The target is an ABC transporter substrate-binding protein from Cyanobacteriota.

Target sequence: MVLPTGFPEPAQIGVIEVKQYPQYRAVTYTHAGDLRQATGIAFNPLFQHISNNQIAMTTPVEARYTETSGQIDALPQAKVSFLYPAPNIAPSSVNSAVEITDTSPMTVVSIGVGGAYTWESYENNLQKLKDWLQEHPEYEIVGSPRRFFYNSPMTPEATKISEVQIPIKCR

Starting minibinder sequence: DAEFERLFAEFLESLSDRQFDRVLSFYERRYERAFNRLNNADDDTAEIQIAILMWVAMILNIVKRVGRRRRARQ

The predicted pose of the binder on its target:
């Protein structure tokens, strides 16, 4: 699988870096409830979309998580996305189960993550980024954290690569 | 990975319609099986099942795109 046009390579495991992403288009599925199951549940609607529209499959898969929307009874949500190879590709049809999202260019702080895609790993690495940002006050957080899953087919667990990222800008 | 996709697509283009249909059916069944296994996985096995599903999905995506090109040539 290939990266979307202009995407930087994944960070090395354990390495924190600031990097730039170009604009990109994605198909997004929103899952409410158990966030650990979000990617598995989202997979089929997302795959049906790219299959029905003849869109090449890329890496990474994106997940964004929200905790509370400001409502006491609101369930946490995960937005899981398959990224388009290029932002100018237009789908011919879109099932109501998914939506097309367009993301402007952004700067992020990112950490490379090895091993299992557990929630604990996400939380630990997100905290590492927050601690790093406390030591780098020149950066301001401007968006929700996200996770990139860089799956190699047949990848052994010890060689899995992912990233945790926080959108930022210079003050 | 781009070279793999190119070589695999060239191989798929070389197949007869009957051979191509068998390859397509094989990967469609593998996708359905991988998806069902993921739906039944617990937290400990979900990662392996997602990896398998992604691999089969990647292959099936290529096969379906080649299939469209083959049909367009008729």
């Amino acid at each position: 699988m290939v990266l979307p046009t202009g995407f930087p390579e994944p960070a090395q495991i354990g390495v924190i870096e600031v990097k730039q992403y170009p604009q990109y288009r994605a198909v997004t599925y929103t899952h409410a409830g158990d966030l650990r199951q979000a990617t598995g549940i989202a997979f089929n609607p997302l795959f049906q979309h790219i299959s029905n529209n003849q869109i090449a499959m890329t890496t990474p898969v994106e997940a964004r998580y929200t905790e509370t929307s400001g409502q006491i009874d609101a369930l946490p949500q995960a937005k899981v996305s398959f990224l388009y190879p290029a932002p100018n590709i237009a789908p011919s049809s879109v099932n109501s189960a998914v939506e097309i999202t367009d993301t402007s260019p952004m700067t992020v702080v990112s950490i490379g993550v090895g091993g299992a895609y557990t929630w604990e790993s996400y939380e630990n690495n997100l905290q590492k980024l927050k601690d790093w940002l406390q030591e780098h006050p020149e950066y301001e957080i401007v968006g929700s954290p996200r996770r990139f899953f860089y799956n190699s087919p047949m990848t052994p667990e010890a060689t899995k690569i992912s990233e945790v990222q926080i959108p930022i800008k210079c003050r | 990975d781009a070279e793999f996709e190119r070589l695999f697509a060239e191989f798929l283009e070389s197949l007869s319609d009957r051979q191509f249909d068998r390859v397509l059916s094989f990967y469609e069944r593998r996708y359905e099986r991988a998806f069902n296994r993921l739906n039944n996985a617990d937290d400990d096995t979900a990662e392996i099942q997602i990896a398998i599903l992604m691999w089969v999905a990647m292959i099936l995506n290529i096969v379906k795109r080649v299939g469209r090109r083959r049909r367009a040539r008729q």

Every structure and outcome here is computed, so treat each as a model's plausible guess rather than a measurement.

Problem: What does Trp55Lys, in the binder's third helix, do to the starting design?

Solution: The variant is expected to be a much weaker binder. Trp55 rests against target Pro153 and Met154, and with lysine the model cannot place the binder reliably. A flexible, charged side chain is probably a poor substitute for a broad ring on this nonpolar patch. The starting design remains the running best.

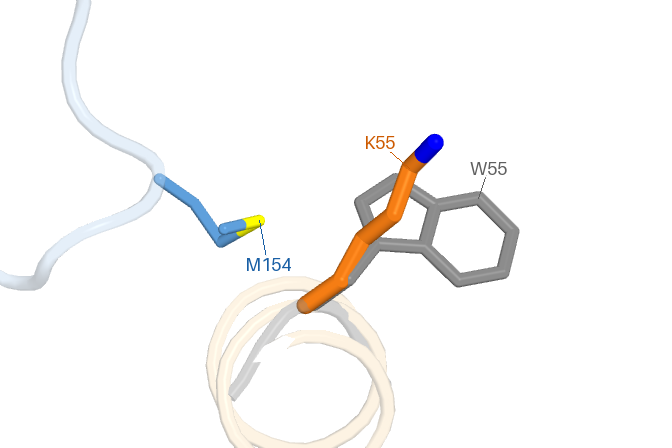
Trp55Lys near target Met154, with the old binder laid onto the new pose, the old side chain in gray, the new one in orange and the target in blue. The close-ups each come from a single predicted structure, whose polar contacts are dashed; the text follows the consensus of the predictions, so the two can differ.

Problem: How does Leu60Phe, farther along the same helix, fare?

Solution: It is computed to be strongly unfavorable and is dropped. Leu60 lies against target Phe47, whereas the phenylalanine variant has no dependable bound arrangement. Both side chains are hydrophobic, which points to the ring's size or shape as the difficulty.

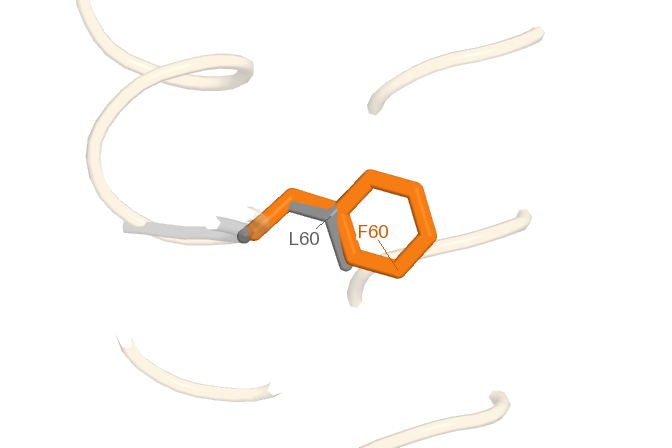
Leu60Phe, with the old binder overlaid on the new pose and no target residue near enough to draw.

Problem: What happens when Ala57Ser adds a hydroxyl to the third helix?

Solution: A far weaker binder is expected, so alanine stays. Its methyl group nestles among target Phe43, Phe47 and Met57, and with serine the docking becomes uncertain. Burying a hydroxyl among these greasy side chains would likely cost it its hydrogen bonds to water.

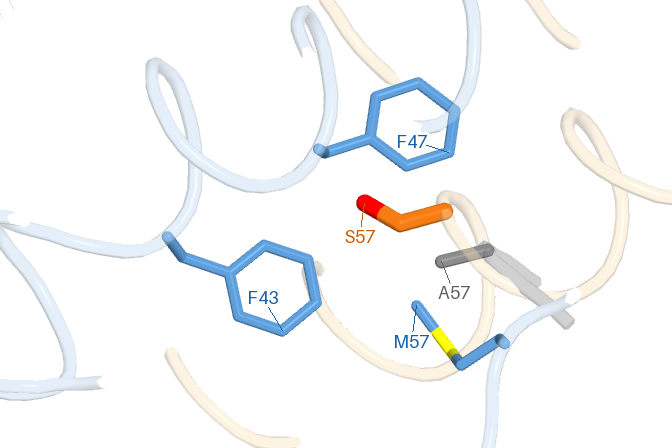
Ala57Ser among target Phe43, Phe47 and Met57.

Problem: In the binder's second helix, what is the effect of Tyr31Leu?

Solution: This swap is computed to be highly unfavorable and is set aside. Tyr31 meets target Phe43 and Phe47 while hydrogen bonding to target Asn44. Leucine offers neither an aromatic ring nor a polar group, which may be why no trustworthy complex emerges.

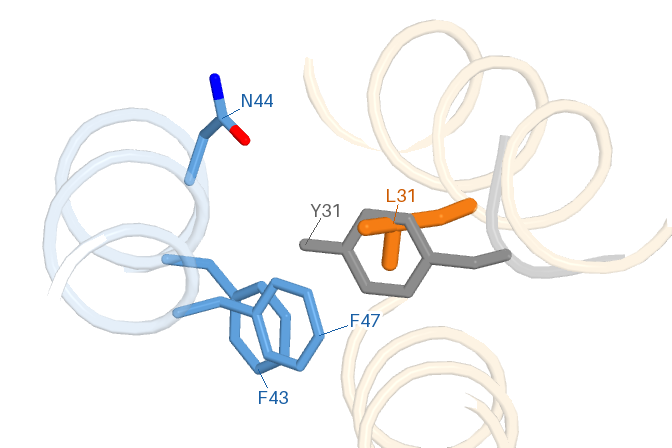
Tyr31Leu beside target Phe43, Asn44 and Phe47.

Problem: What comes of Asn61Ile, a polar to nonpolar swap in the third helix?

Solution: The design is expected to be a much weaker binder, and the running best stands. Asn61 hydrogen bonds to the backbone of target Ile55 and Met57 and sits against Ala56 and Met57. Isoleucine's side chain cannot form those bonds, a plausible reason that the binder's position falls into doubt.

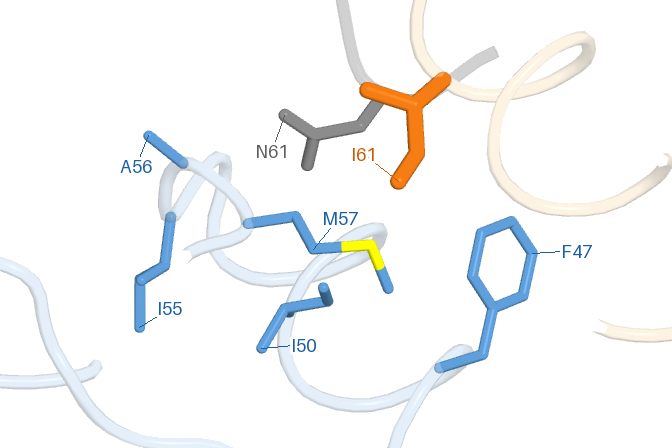
Asn61Ile with target Phe47, Ile50, Ile55, Ala56 and Met57.

Problem: And an aromatic ring at that position, Asn61Tyr?

Solution: Tyrosine is computed to be very unfavorable and is not kept. The model finds no convincing fit. Tyrosine can hydrogen bond, but its hydroxyl probably lies too far out to reproduce asparagine's links to the target backbone.

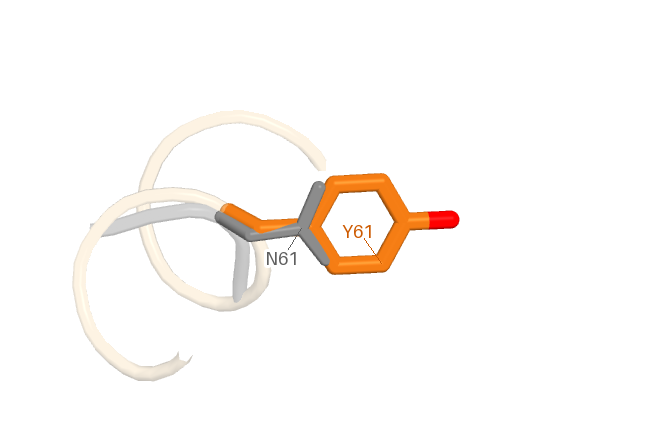
Asn61Tyr, with the old binder superimposed on the new pose and no target residue within drawing range.

Problem: How does the third helix respond to Ala57Trp?

Solution: Expect a far weaker binder, with no reliable placement. Tryptophan is largely hydrophobic, but presumably too big for alanine's spot among target Phe43, Phe47 and Met57. Together with serine, this suggests a site for something both small and nonpolar, and Ala57 is retained.

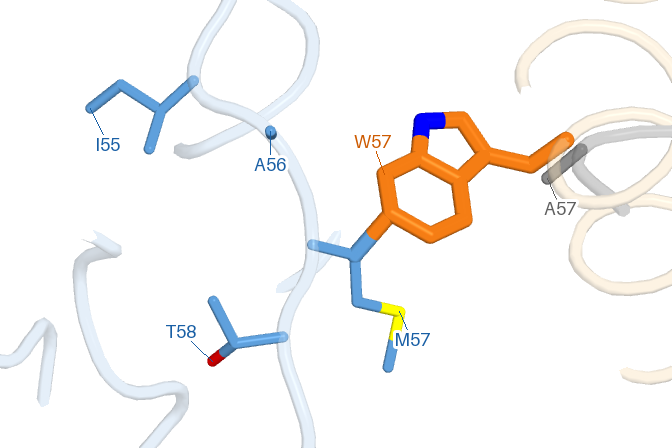
Ala57Trp near target Ile55, Ala56, Met57 and Thr58, with the old binder laid onto the new pose.

Problem: What does the compact, polar swap Asn61Thr do?

Solution: It is computed to be strongly unfavorable, leaving the running best unchanged. Asparagine's hold on target Ile55 and Met57 gives way to an uncertain complex. Polarity alone seems insufficient, perhaps because threonine's branched side chain presents its hydroxyl differently from an amide.

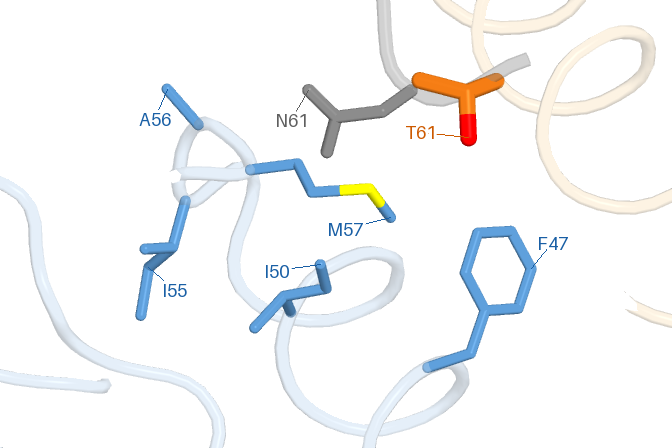
Asn61Thr alongside target Phe47, Ile50, Ile55, Ala56 and Met57.

Problem: What about Asn61Ser, which offers a hydroxyl without the branch?

Solution: This too is expected to be a much weaker binder and is discarded. The bound arrangement is again unresolved, so branching cannot be the whole story. Serine may be too short to reach the target backbone as asparagine does.

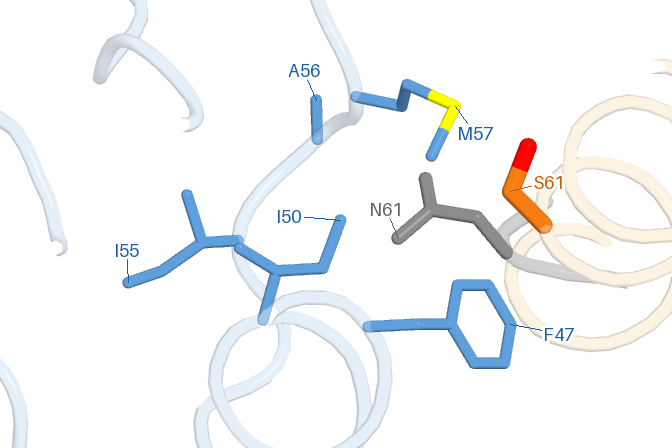
Asn61Ser next to target Phe47, Ile50, Ile55, Ala56 and Met57.

Problem: One residue earlier, how does Leu60Tyr compare with the running best?

Solution: The swap is computed to be unfavorable by a wide margin, so Leu60 stays. Leucine's contact with target Phe47 has no credible counterpart in the new model. Tyrosine and phenylalanine fare alike, which implicates their shared bulky ring more than the hydroxyl.

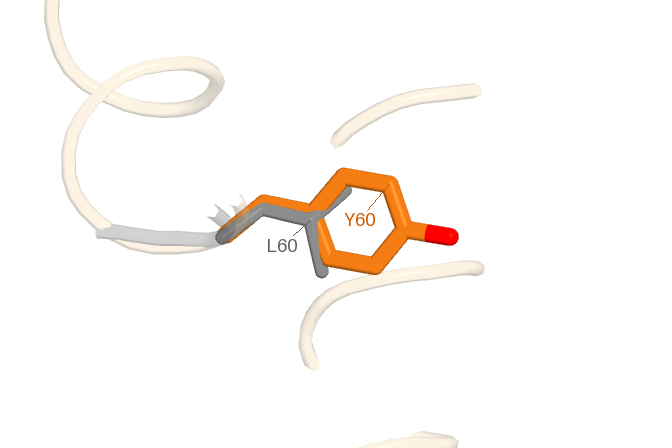
Leu60Tyr, with the old binder overlaid on the new pose and no target residue close enough to show.

Problem: What does Met54Tyr, also in the third helix, bring?

Solution: Predicted binding is essentially unchanged. Met54 touches target Phe43 and Asn151, and tyrosine keeps both while adding target Met1 and Met57. There is evidently room for a ring, though the contacts do not explain why the extra packing brings no gain. The running best keeps methionine.

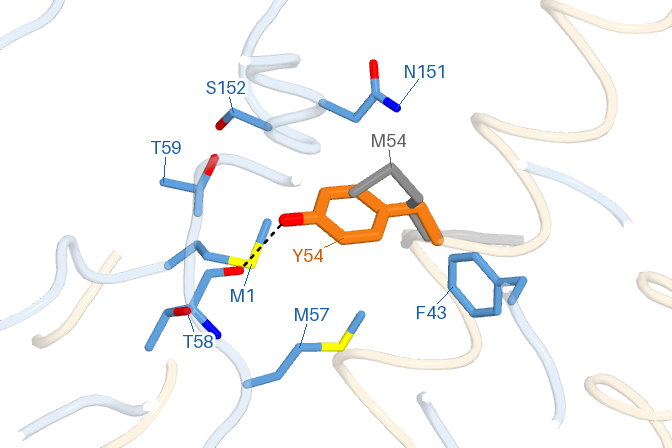
Met54Tyr with nearby target residues, including Met1, Phe43, Met57 and Asn151.

Problem: How does a flexible side chain do in the second helix, with Tyr31Met?

Solution: A much weaker binder is expected, and tyrosine is retained. The model can no longer settle on a binding position. Methionine could in principle mold itself to target Phe43 and Phe47, so, as with leucine, the missing ring or lost hydrogen bond to target Asn44 is the likely cost.

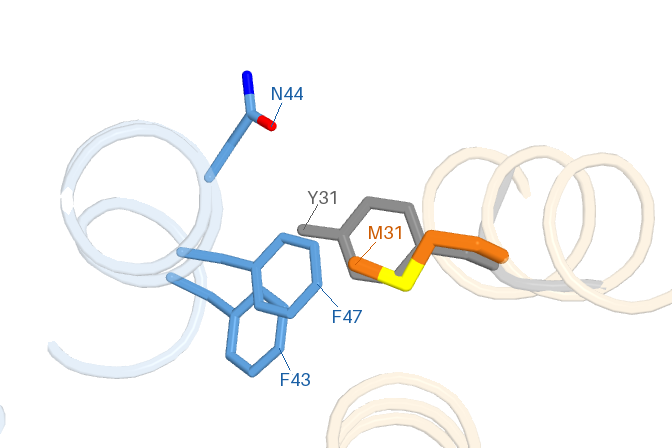
Tyr31Met facing target Phe43, Asn44 and Phe47.

Problem: What follows when Asn61His trades an amide for an imidazole?

Solution: Histidine is computed to be highly unfavorable and is left behind. It can donate and accept hydrogen bonds, yet yields no dependable complex. Along with the other swaps here, this suggests that the backbone of target Ile55 and Met57 calls for asparagine's particular size and geometry.

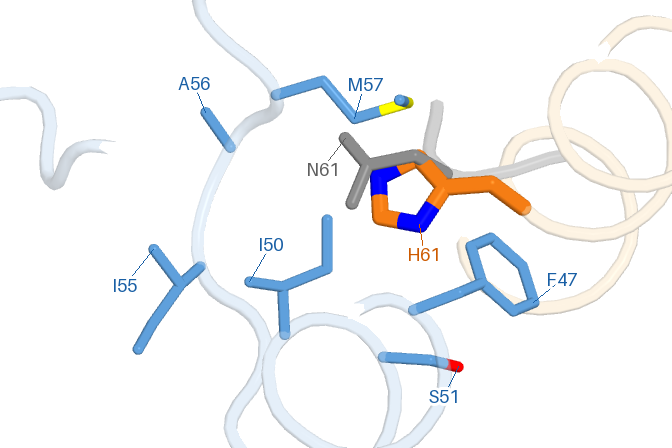
Asn61His with target Phe47, Ile50, Ser51, Ile55, Ala56 and Met57.

Problem: Early in the third helix, what is the effect of shortening an acid with Glu47Asp?

Solution: This variant is expected to be a much stronger binder and becomes the running best. Glu47 contacts target Ala116 and Lys160, forms a salt bridge with that lysine and hydrogen bonds to the backbone of target Tyr117. Aspartate preserves all of this and also presses against Tyr117. Elsewhere, the backbone of binder Ala51 gains a hydrogen bond to target Asn151. The shorter side chain may seat the helix more snugly while giving up less flexibility on binding.

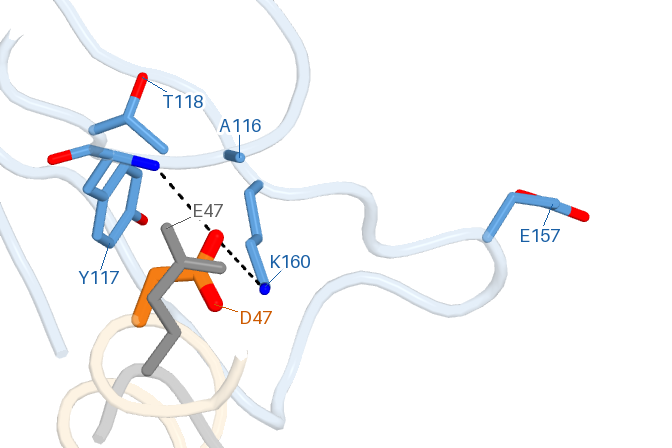
Glu47Asp amid target Ala116, Tyr117, Thr118, Glu157 and Lys160.

Problem: With Asp47 in place, how does Tyr31His fare?

Solution: It is computed to be very unfavorable, and Tyr31 stays. Histidine is aromatic and polar, but the binder's placement becomes doubtful. Its smaller ring probably cannot both cover target Phe43 and Phe47 and reach Asn44, a combination that leucine and methionine also lack.

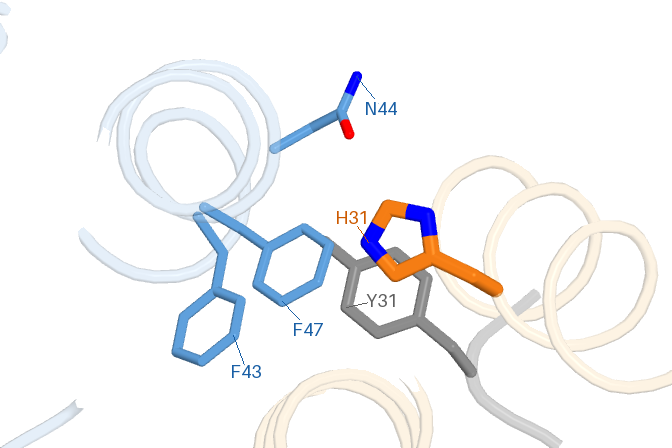
Tyr31His near target Phe43, Asn44 and Phe47.

Problem: What happens with Ile50Phe, a helical turn beyond binder Asp47?

Solution: The swap is computed to be strongly favorable and joins Asp47 in the running best. Ile50 only grazes target Thr39 and Tyr117. Phenylalanine settles against both and extends to target Phe43, Val61 and Phe149, apparently filling a largely hydrophobic hollow. Binder Asn39 also gains contact with target Gly40, including a hydrogen bond to its backbone. The bond from binder Ala51 to target Asn151 disappears, so it seems dispensable in this design.

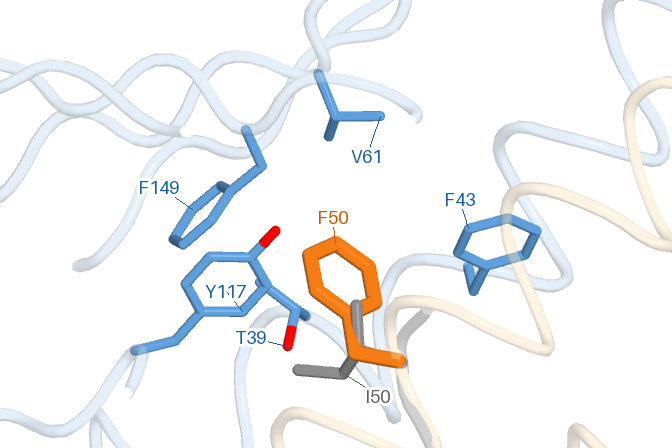
Ile50Phe among target Thr39, Phe43, Val61, Tyr117 and Phe149.

Problem: Toward the far end of the third helix, what does Arg68Phe do?

Solution: It is computed to be roughly neutral and is not carried forward. Arginine and phenylalanine both lean on target Gln54. Since such different side chains fare alike, this contact probably depends little on charge.

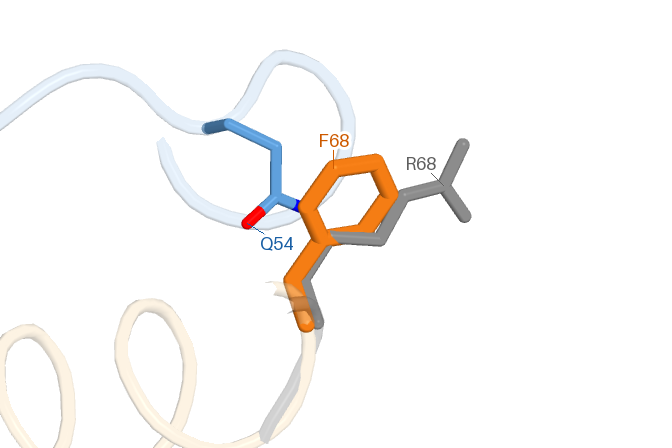
Arg68Phe beside target Gln54.

The best design from these trials carries Glu47Asp and Ile50Phe and is expected to be a far stronger binder than the start. Its interface is predicted with confidence.

Final sequence: DAEFERLFAEFLESLSDRQFDRVLSFYERRYERAFNRLNNADDDTADIQFAILMWVAMILNIVKRVGRRRRARQ

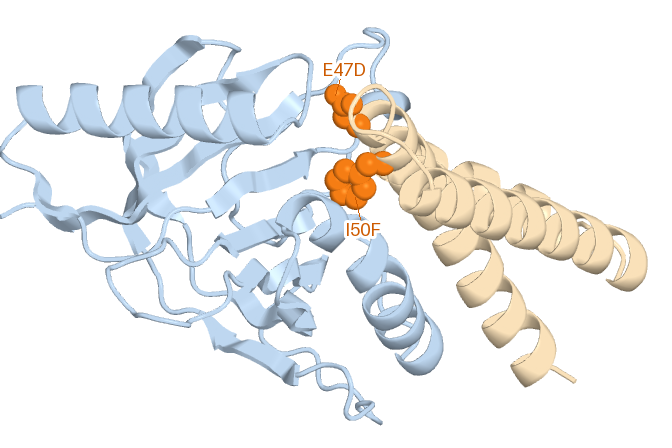
The whole final complex, with the target in pale blue, the binder in pale orange and the changed side chains, Asp47 and Phe50, as orange spheres.

For this target, the predictions favor a closely fitted hydrophobic core around its Phe43 and Phe47. On the binder, that means phenylalanine at position 50 reaching toward target Val61 and Phe149, a small nonpolar alanine at 57 and a leucine at 60. Binder Tyr31 supplies both a ring for that core and a hydrogen bond to target Asn44, while binder Trp55 covers target Pro153.

They also favor polar anchors of a particular length: binder Asp47 for target Lys160 and the Tyr117 backbone, and binder Asn61 for the backbone of target Ile55 and Met57. Binder positions 54 and 68 look more forgiving, though each was tried with only one alternative. The swaps they advise against are lysine at 55, polarity or great bulk at 57, aromatic rings at 60, and all the tested replacements for Tyr31 and Asn61.